The binder covered a patch of a Burkholderiaceae phosphatase made of a short, valine-rich strand, the loops at either end and parts of the neighbouring helices. The patch combined small hydrophobic side chains with exposed backbone and a few polar groups.

Target sequence, possibly one domain of the protein: MVIEAIVTRLDAAFAQIEATPDSHESRHQRDAIIQWLDRASEEGYRLGLVTTLPAARLSDMFEGQFGRANLDRFSVVVTDANQKDSGSNQHPFDVALQALGVPPERAVAIASSEPERREAEHFGLSRCVSITDTVRSIASAGLH

Starting nanobody: EVQLVESGGGLVQAGGSLRLSCVASGIPLSKFQAAWYRQPPGNERDWVATILRRGTNYADSVKGRFTVSRDNAKNTLYLQMNSLEPEDTATYYCWDIMNRIWGQGTLVTVSS

Backbone model:
């Protein structure tokens, strides 16, 4: 069992952080996200971000709330902010995983809300965790 | 608004080389994540190569012959194609992964 990639869906956390950047909850979510990024780097996983934020807003938020270096830790970023359905039905998780060259069974999803976790499971990522979960290692994340 | 413009296509003899360019506007290229695809005449679009914020990947059919790179100062993505074969004949497209936007394509014809 080999995990090669992490795909993150963090829009709920981003919305909270944008709305109330100084709140306890927003600081907690920021810290949790940074801890996961640090851990992914230490364990050598390829990292993808899927978001509904426009690219410019995502860039501004990372510079203001996470530091620019943390956005650069993602190997791929996919946004569907400006995506009108032009006939493409490719799920943004699929776009990210194809770009990373990693099949879904070798990826773990990290989500910032229950709906985002369910989205990842429905797509076919059987290993899905919340940013607030405590796990011993990313390789064991999302196992029953 | 993100726009991608490919150029550098043309007619080349088998065994030759060609360098394609994709000029991006509307995003800093240092954050640019893109793929090259190609569409042979009468066929579907096939993936060729990907350049990410970190790392590159190639289709088996082009590995060792094609190299993708970028020049941040010129906001330009390149596809260097060596040892070209008639089967490489196609319209080549640049695709912005982040925003999922296609360029208009540039035609490469490899003659025997």
């Amino acid at each position: 069992m080999v995990i090669e990639a992490i795909v993150t869906r963090l829009d709920a956390a981003f919305a909270q952080i944008e709305a109330t950047p100084d709140s306890h909850e927003s600081r907690h979510q920021r810290d949790a996200i940074i801890q996961w990024l640090d851990r992914a780097s230490e364990e050598g996983y390829r990292l993808g971000l899927v978001t509904t934020l426009p690219a410019a807003r995502l860039s501004d938020m990372f510079e203001g709330q996470f530091g620019r270096a943390n956005l650069d830790r993602f190997s791929v970023v996919v946004t569907d902010a400006n995506q009108k359905d032009s006939g493409s039905n490719q799920h943004p998780f699929d776009v990210a995983l194809q770009a990373l060259g990693v099949p879904p069974e070798r990826a773990v999803a990290i989500a910032s809300s229950e709906p985002e976790r369910r989205e990842a499971e429905h797509f076919g990522l059987s290993r899905c965790v919340s940013i607030t979960d405590t796990v011993r290692s990313i390789a064991s994340a999302g196992l029953h | 608004e993100v726009q991608l413009v490919e150029s550098g296509g043309g007619l080349v003899q088998a065994g030759g080389s060609l360098r394609l360019s994709c000029v991006a506007s509307g995003i800093p290229l240092s954050k640019f994540q893109a793929a090259w695809y190609r569409q042979p005449p009468g066929n579907e679009r096939d993936w060729v190569a990907t350049i990410l914020r970190r790392g590159t990947n190639y289709a088996d059919s082009v590995k060792g012959r094609f190299t993708v790179s970028r020049d941040n100062a010129k906001n330009t993505l390149y596809l260097q194609m060596n040892s070209l074969e008639p089967e490489d004949t196609a319209t080549y497209y640049c695709w912005d992964i982040m925003n999922r936007i296609w360029g208009q394509g540039t035609l490469v014809t490899v003659s025997s």

All structures and outcomes were computed rather than measured, with each effect taken from a comparison of predicted interfaces. Nanobody numbering is sequential along the chain. Each step mutated the baseline, meaning the best design so far.

At the start, the binder's CDR1 touched target Val76 and Val77. CDR2 reached from target Asp72 and Ser75 to Ala99 and Leu100, while CDR3 met target Ala55, Thr79 and Val95, among others.

## Step 1: Positions 98 and 99

M98L with N99P was predicted to bind far more weakly. Binder Met98 had packed against target Ala55 and Val77 and made a backbone hydrogen bond with Thr79, while binder Asn99 only grazed the surface. Proline may have distorted the loop beside that bond, but the variant could not be placed reliably on the target.

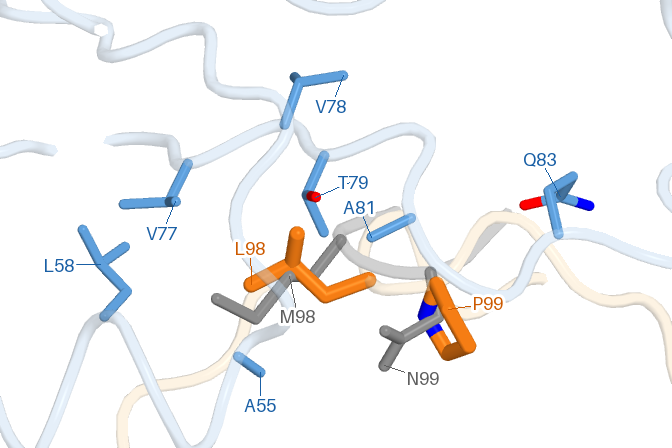
M98L and N99P near target Ala55, Val77 and Thr79, with old side chains gray, new ones orange and target residues blue. Only one of the repeated predictions is pictured each time, with dashes for its possible hydrogen bonds; some don't hold up in repeat predictions, and the text doesn't count them.

## Step 2: Positions 52, 97 and 100

With L52G, I97L and R100K, predicted binding was reduced. Binder Leu52 had lain against target Ser75, Val76, Ala99 and Leu100, a cover that glycine cannot supply. The other mutations were conservative, although they altered contacts with target Ala99 and Gln90. No dependable model of the complex emerged to apportion the loss.

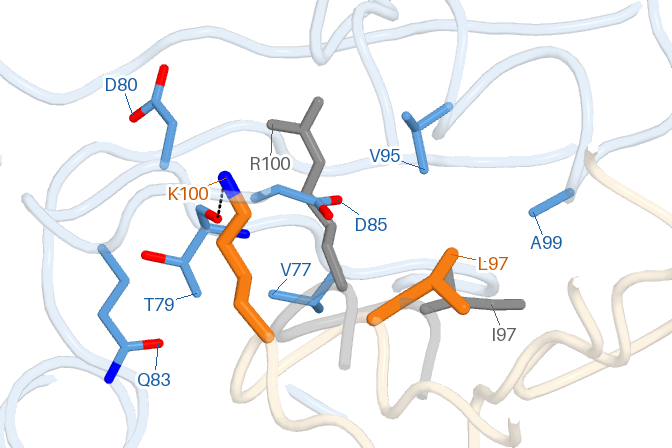
R100K and I97L with target Asp80, Gln83, Val95 and Ala99.

## Step 3: Positions 99 and 100

The predicted effect of N99S with R100K was strongly negative. Binder Arg100 had rested on target Gln83 and hydrogen-bonded to the Gln90 backbone. Lysine keeps the charge but lacks arginine's flat guanidinium group, which may have mattered, though the variant's position was too uncertain to tell.

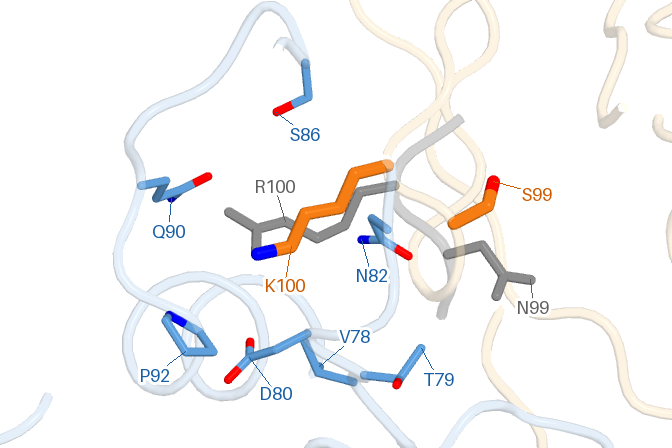
R100K and N99S with target Thr79, Asp80 and Gln90.

## Step 4: Positions 97 and 99

I97R and N99R together were predicted to be highly deleterious, and left the binding mode unresolved. Binder Ile97 had touched target Ala99. An arginine there would bring charge to a nonpolar surface, a plausible cost that could not be separated from the second mutation.

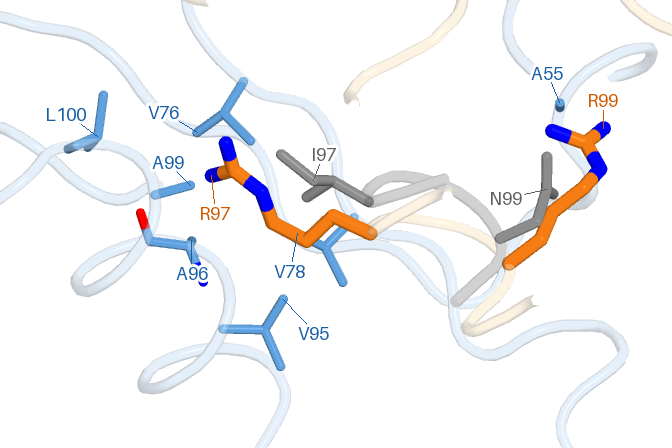
I97R and N99R laid onto the earlier pose, with target Ala55, Val95 and Ala99.

## Step 5: Positions 95, 97 and 99

The W95F, I97A and N99F variant was predicted to bind much worse. Binder Trp95 and Ile97 had covered target Val95 and Ala99, so shrinking both probably thinned the hydrophobic packing, although no reliable pose confirmed this. Every replacement of binder Asn99 had now accompanied a large loss, but none had been tested alone.

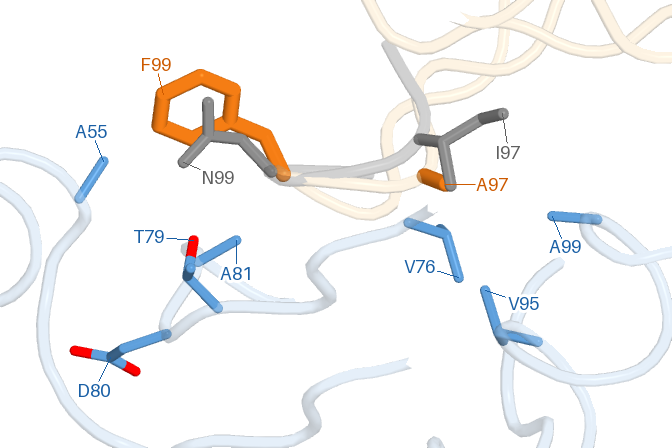
I97A and N99F with target Ala55, Thr79, Val95 and Ala99.

## Step 6: Positions 50 and 54

T50P with R54L greatly reduced predicted binding and gave no trustworthy placement. Binder Arg54 had hydrogen-bonded to the backbone of target Asp72, which a leucine side chain cannot do. Binder Thr50 had hardly reached target Ala99, but proline there might have disturbed the nanobody's own strand.

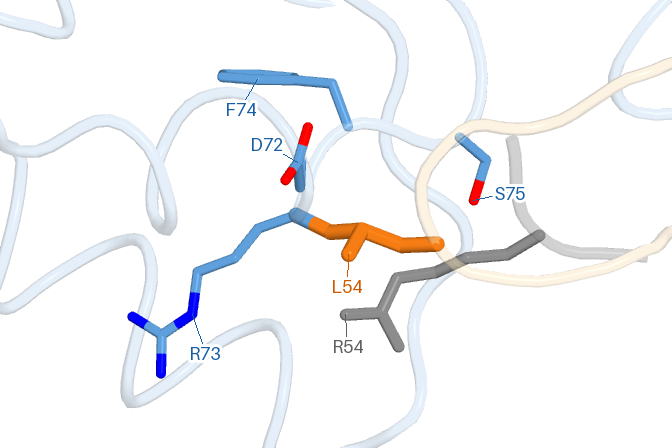
R54L with target Asp72, Arg73, Phe74 and Ser75.

## Step 7: Positions 52 and 54

L52F with R54Y was predicted to bind far more weakly. Both original side chains had packed against target Ser75, and rigid aromatic rings may have fitted that space poorly. The complex was too uncertain to check this, and the starting design remained the baseline.

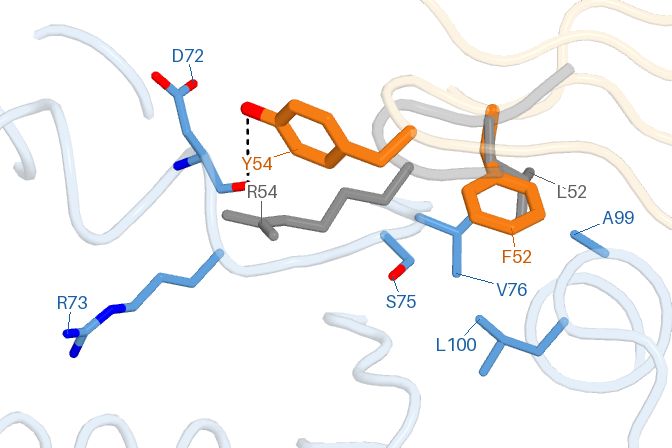
L52F and R54Y with target Asp72, Ser75, Ala99 and Leu100.

## Step 8: Positions 52 and 98

L52M with M98L was predicted to be beneficial. Binder Met52 kept target Ser75, Ala99 and Leu100 but gave up Val76. Binder Leu98 left target Ala55 and settled along Val77, Val78 and Thr79, preserving the backbone bond to Thr79.

Closer packing along the strand may have helped, though neither mutation was isolated. The result also suggested that the proline, rather than the leucine, had been the difficulty in step 1. Both mutations entered the baseline.

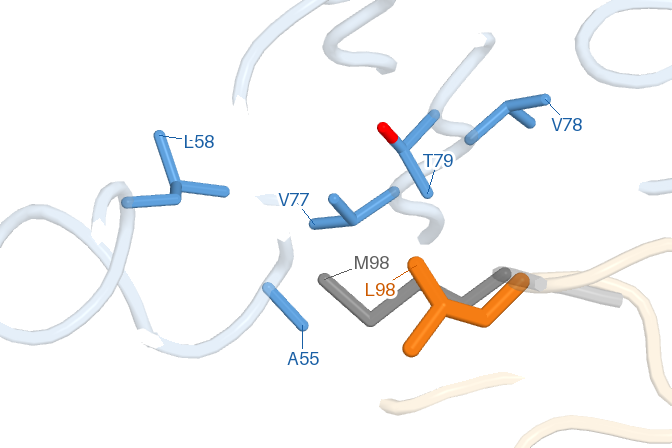
M98L with target Ala55, Val77, Val78 and Thr79.

## Step 9: Positions 52 and 100

For M52F with R100M, the predicted effect was large and negative. In the new baseline, binder Arg100 formed a salt bridge with target Asp80 and a hydrogen bond to the Gln90 backbone. Methionine could replace neither, and phenylalanine at binder position 52 again accompanied a loss. Without a settled pose, both remained possible causes.

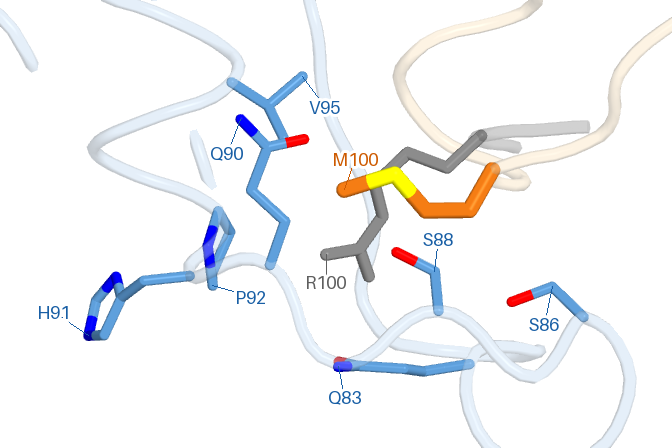
R100M laid onto the earlier pose, with target Gln83, Gln90 and Val95.

## Step 10: Positions 50, 52 and 100

T50Y, M52S and R100S were predicted to bind much worse in combination, and no convincing complex was found. Binder Thr50 and Met52 had shared target Ala99, where tyrosine might crowd and serine leave a gap. Serine at binder position 100 also removed the salt bridge partner of target Asp80.

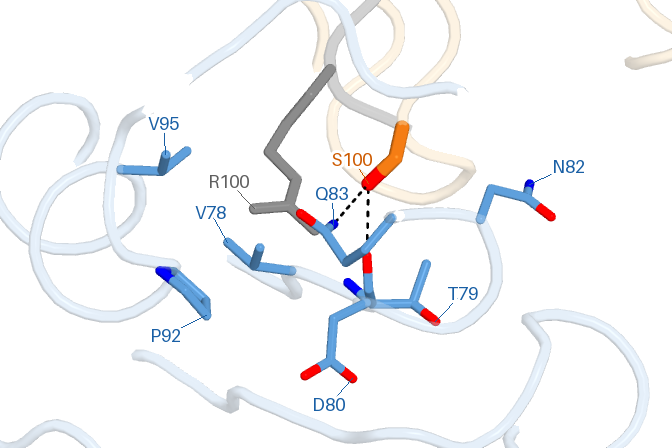
R100S with target Val78, Asp80, Gln83 and Val95.

## Step 11: Positions 31, 98 and 100

With K31T, L98Y and R100N, predicted binding was greatly improved. Binder Tyr98 packed against target Ala55, Leu71, Val77 and Thr79, added a hydrogen bond to the Ala55 backbone and still bonded to Thr79 through its own backbone. Tyrosine seemed to suit this site by offering a broad nonpolar ring with a polar tip.

Binder Asn100 exchanged arginine's wider contacts for a hydrogen bond to target Asp80, so a positive charge was not essential there. Binder Lys31 had only brushed target Asp72, and Thr31 made no lasting contact.

The whole binder also shifted. Its framework Tyr37 gained target Ser88 and Gln90, while its Arg53 lost hydrogen bonds to target Phe74 and Ser75 and its Gln33 stopped packing against target Val77. The gain belonged to the three mutations jointly, and all were carried forward.

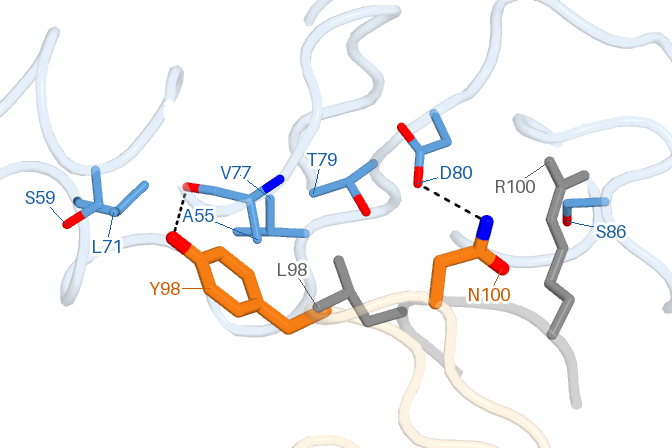
L98Y and R100N with target Ala55, Leu71, Val77, Thr79 and Asp80.

## Step 12: Positions 52, 57 and 98

M52L, N57S and Y98L were together predicted to be strongly deleterious. Binder Leu98 held no stable contact, Leu52 kept only target Ser75, and the shorter Ser57 lost the hydrogen bond to the target Ala99 backbone. Contacts with target Ser88 and the hydrogen bond to Asp80 also vanished. Leucine had served at position 98 earlier, so the shifted arrangement may have depended on tyrosine.

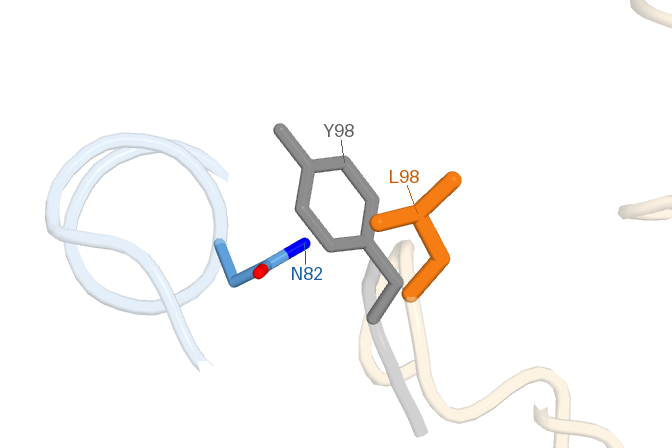
Y98L with target Asn82, the old binder laid onto the new pose.

## Step 13: Positions 53 and 100

R53S with N100K was predicted to bind far more weakly. These mutations removed the binder side chains that had formed a salt bridge with target Asp72 and a hydrogen bond with Asp80. Lysine might have been expected to pair with Asp80, but no credible pose was obtained, and the contacts did not settle the cause.

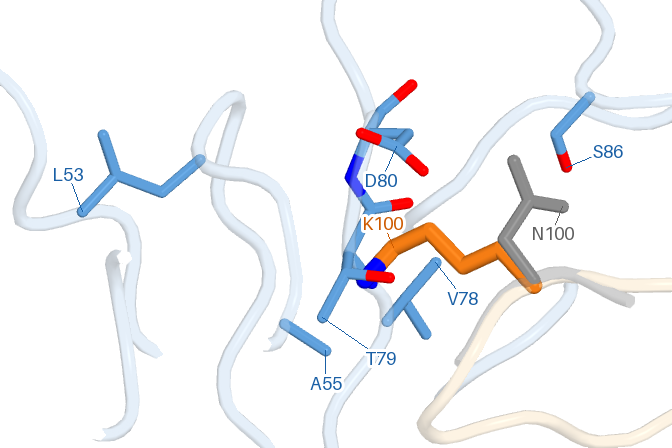
N100K laid onto the earlier pose, with target Thr79, Asp80 and Ser86.

## Step 14: Positions 50, 52 and 98

Predicted binding fell sharply with T50A, M52T and Y98A. Binder Ala50 and Thr52 both still touched target Ala99, whereas Ala98 only skimmed the site that tyrosine had filled and lost its hydrogen bonds. Binder Tyr37 and Trp95 again parted from target Ser88. This pattern pointed to Tyr98 as an anchor, without proving it.

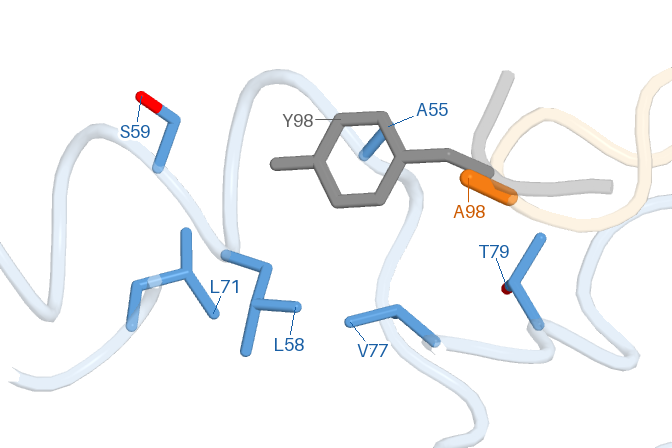
Y98A with target Ala55, Leu71, Val77 and Thr79.

## Step 15: Positions 33, 95 and 98

The Q33Y, W95T and Y98M variant was predicted to bind much worse, and its placement was unclear. It removed the binder rings that had covered target Ser88, Val95, Ala55 and Leu71. It also put a bulky ring where binder Gln33 had met target Val76 and Val77. Any of these changes could have contributed.

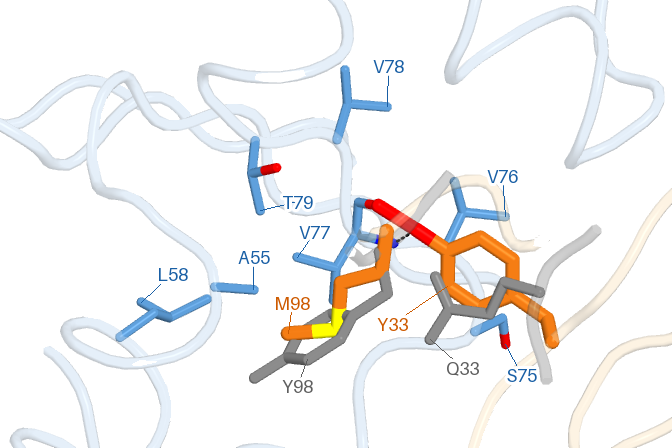
Y98M and Q33Y with target Ala55, Val76, Val77 and Thr79.

## Step 16: Positions 33 and 52

Q33A with M52L was predicted to bind more tightly. Binder Ala33 kept target Val76 and traded glutamine's hydrogen bond to Val77 for a backbone-to-backbone bond with Ser75. Next to it, binder Phe32 gained packing against target Leu71, Asp72 and Phe74. The smaller side chain may have let CDR1 approach more closely, though its effect was not isolated.

Binder Leu52 retained target Ala99 but not Ser75. Binder Arg53 lost its salt bridge with target Asp72, and binder Asn57 no longer touched target Gly101. Both mutations were kept despite these losses.

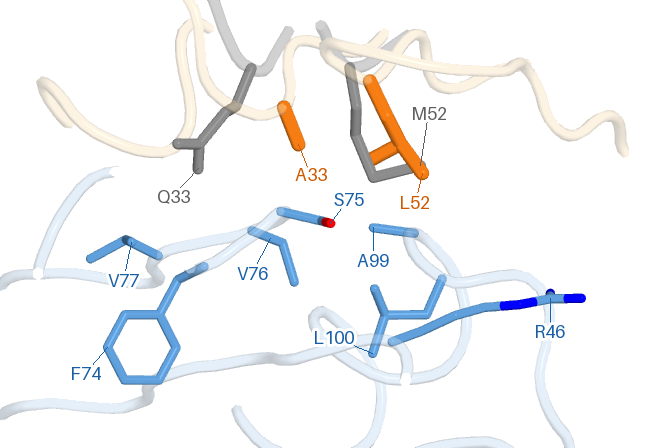
Q33A and M52L with target Phe74, Ser75, Val76 and Ala99.

## What the predictions favored

The best design came from step 16 and carried K31T, Q33A, M98Y and R100N, with position 52 back at leucine. Its interface was modelled with confidence, and it was predicted to bind far better than the start.

Final nanobody: EVQLVESGGGLVQAGGSLRLSCVASGIPLSTFAAAWYRQPPGNERDWVATILRRGTNYADSVKGRFTVSRDNAKNTLYLQMNSLEPEDTATYYCWDIYNNIWGQGTLVTVSS

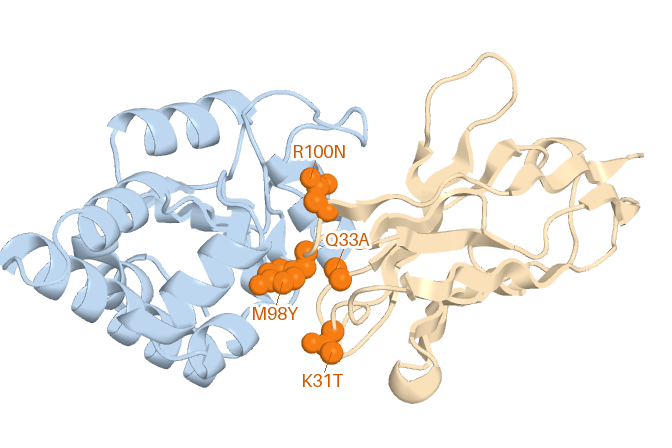
The final complex, with the target pale blue, the binder pale orange and side chains that differ from the start as orange spheres.

The predictions favored a binder that engaged the target's backbone while covering the hydrophobic surface around it. Tyrosine at binder position 98 appeared central, filling the site bounded by target Ala55, Leu71, Val77 and Thr79. A small residue at binder position 33 suited pairing with target Ser75, with the ring of binder Phe32 packed alongside.

Around target Val95 and Ala99, the models favored binder Trp95, Ile97, a compact Thr50 and leucine or methionine at 52. Binder Tyr37, Trp47 and Trp102 extended the aromatic cover to target Gly87, Ser88, Gln90 and Gln98. Hydrogen-bonding side chains suited the edges, with binder Asn100 at target Asp80, binder Asn57 at the target Ala99 backbone and binder Arg53 at the target Asp72 backbone.

The predictions disfavored replacing binder Tyr98, shrinking Trp95, or substituting Arg54 or Asn99. They also disfavored proline at 50, charge at 97, lysine at 100, and very small or aromatic residues at 52. Because every step combined mutations, these cautions applied more firmly to the combinations than to any single residue.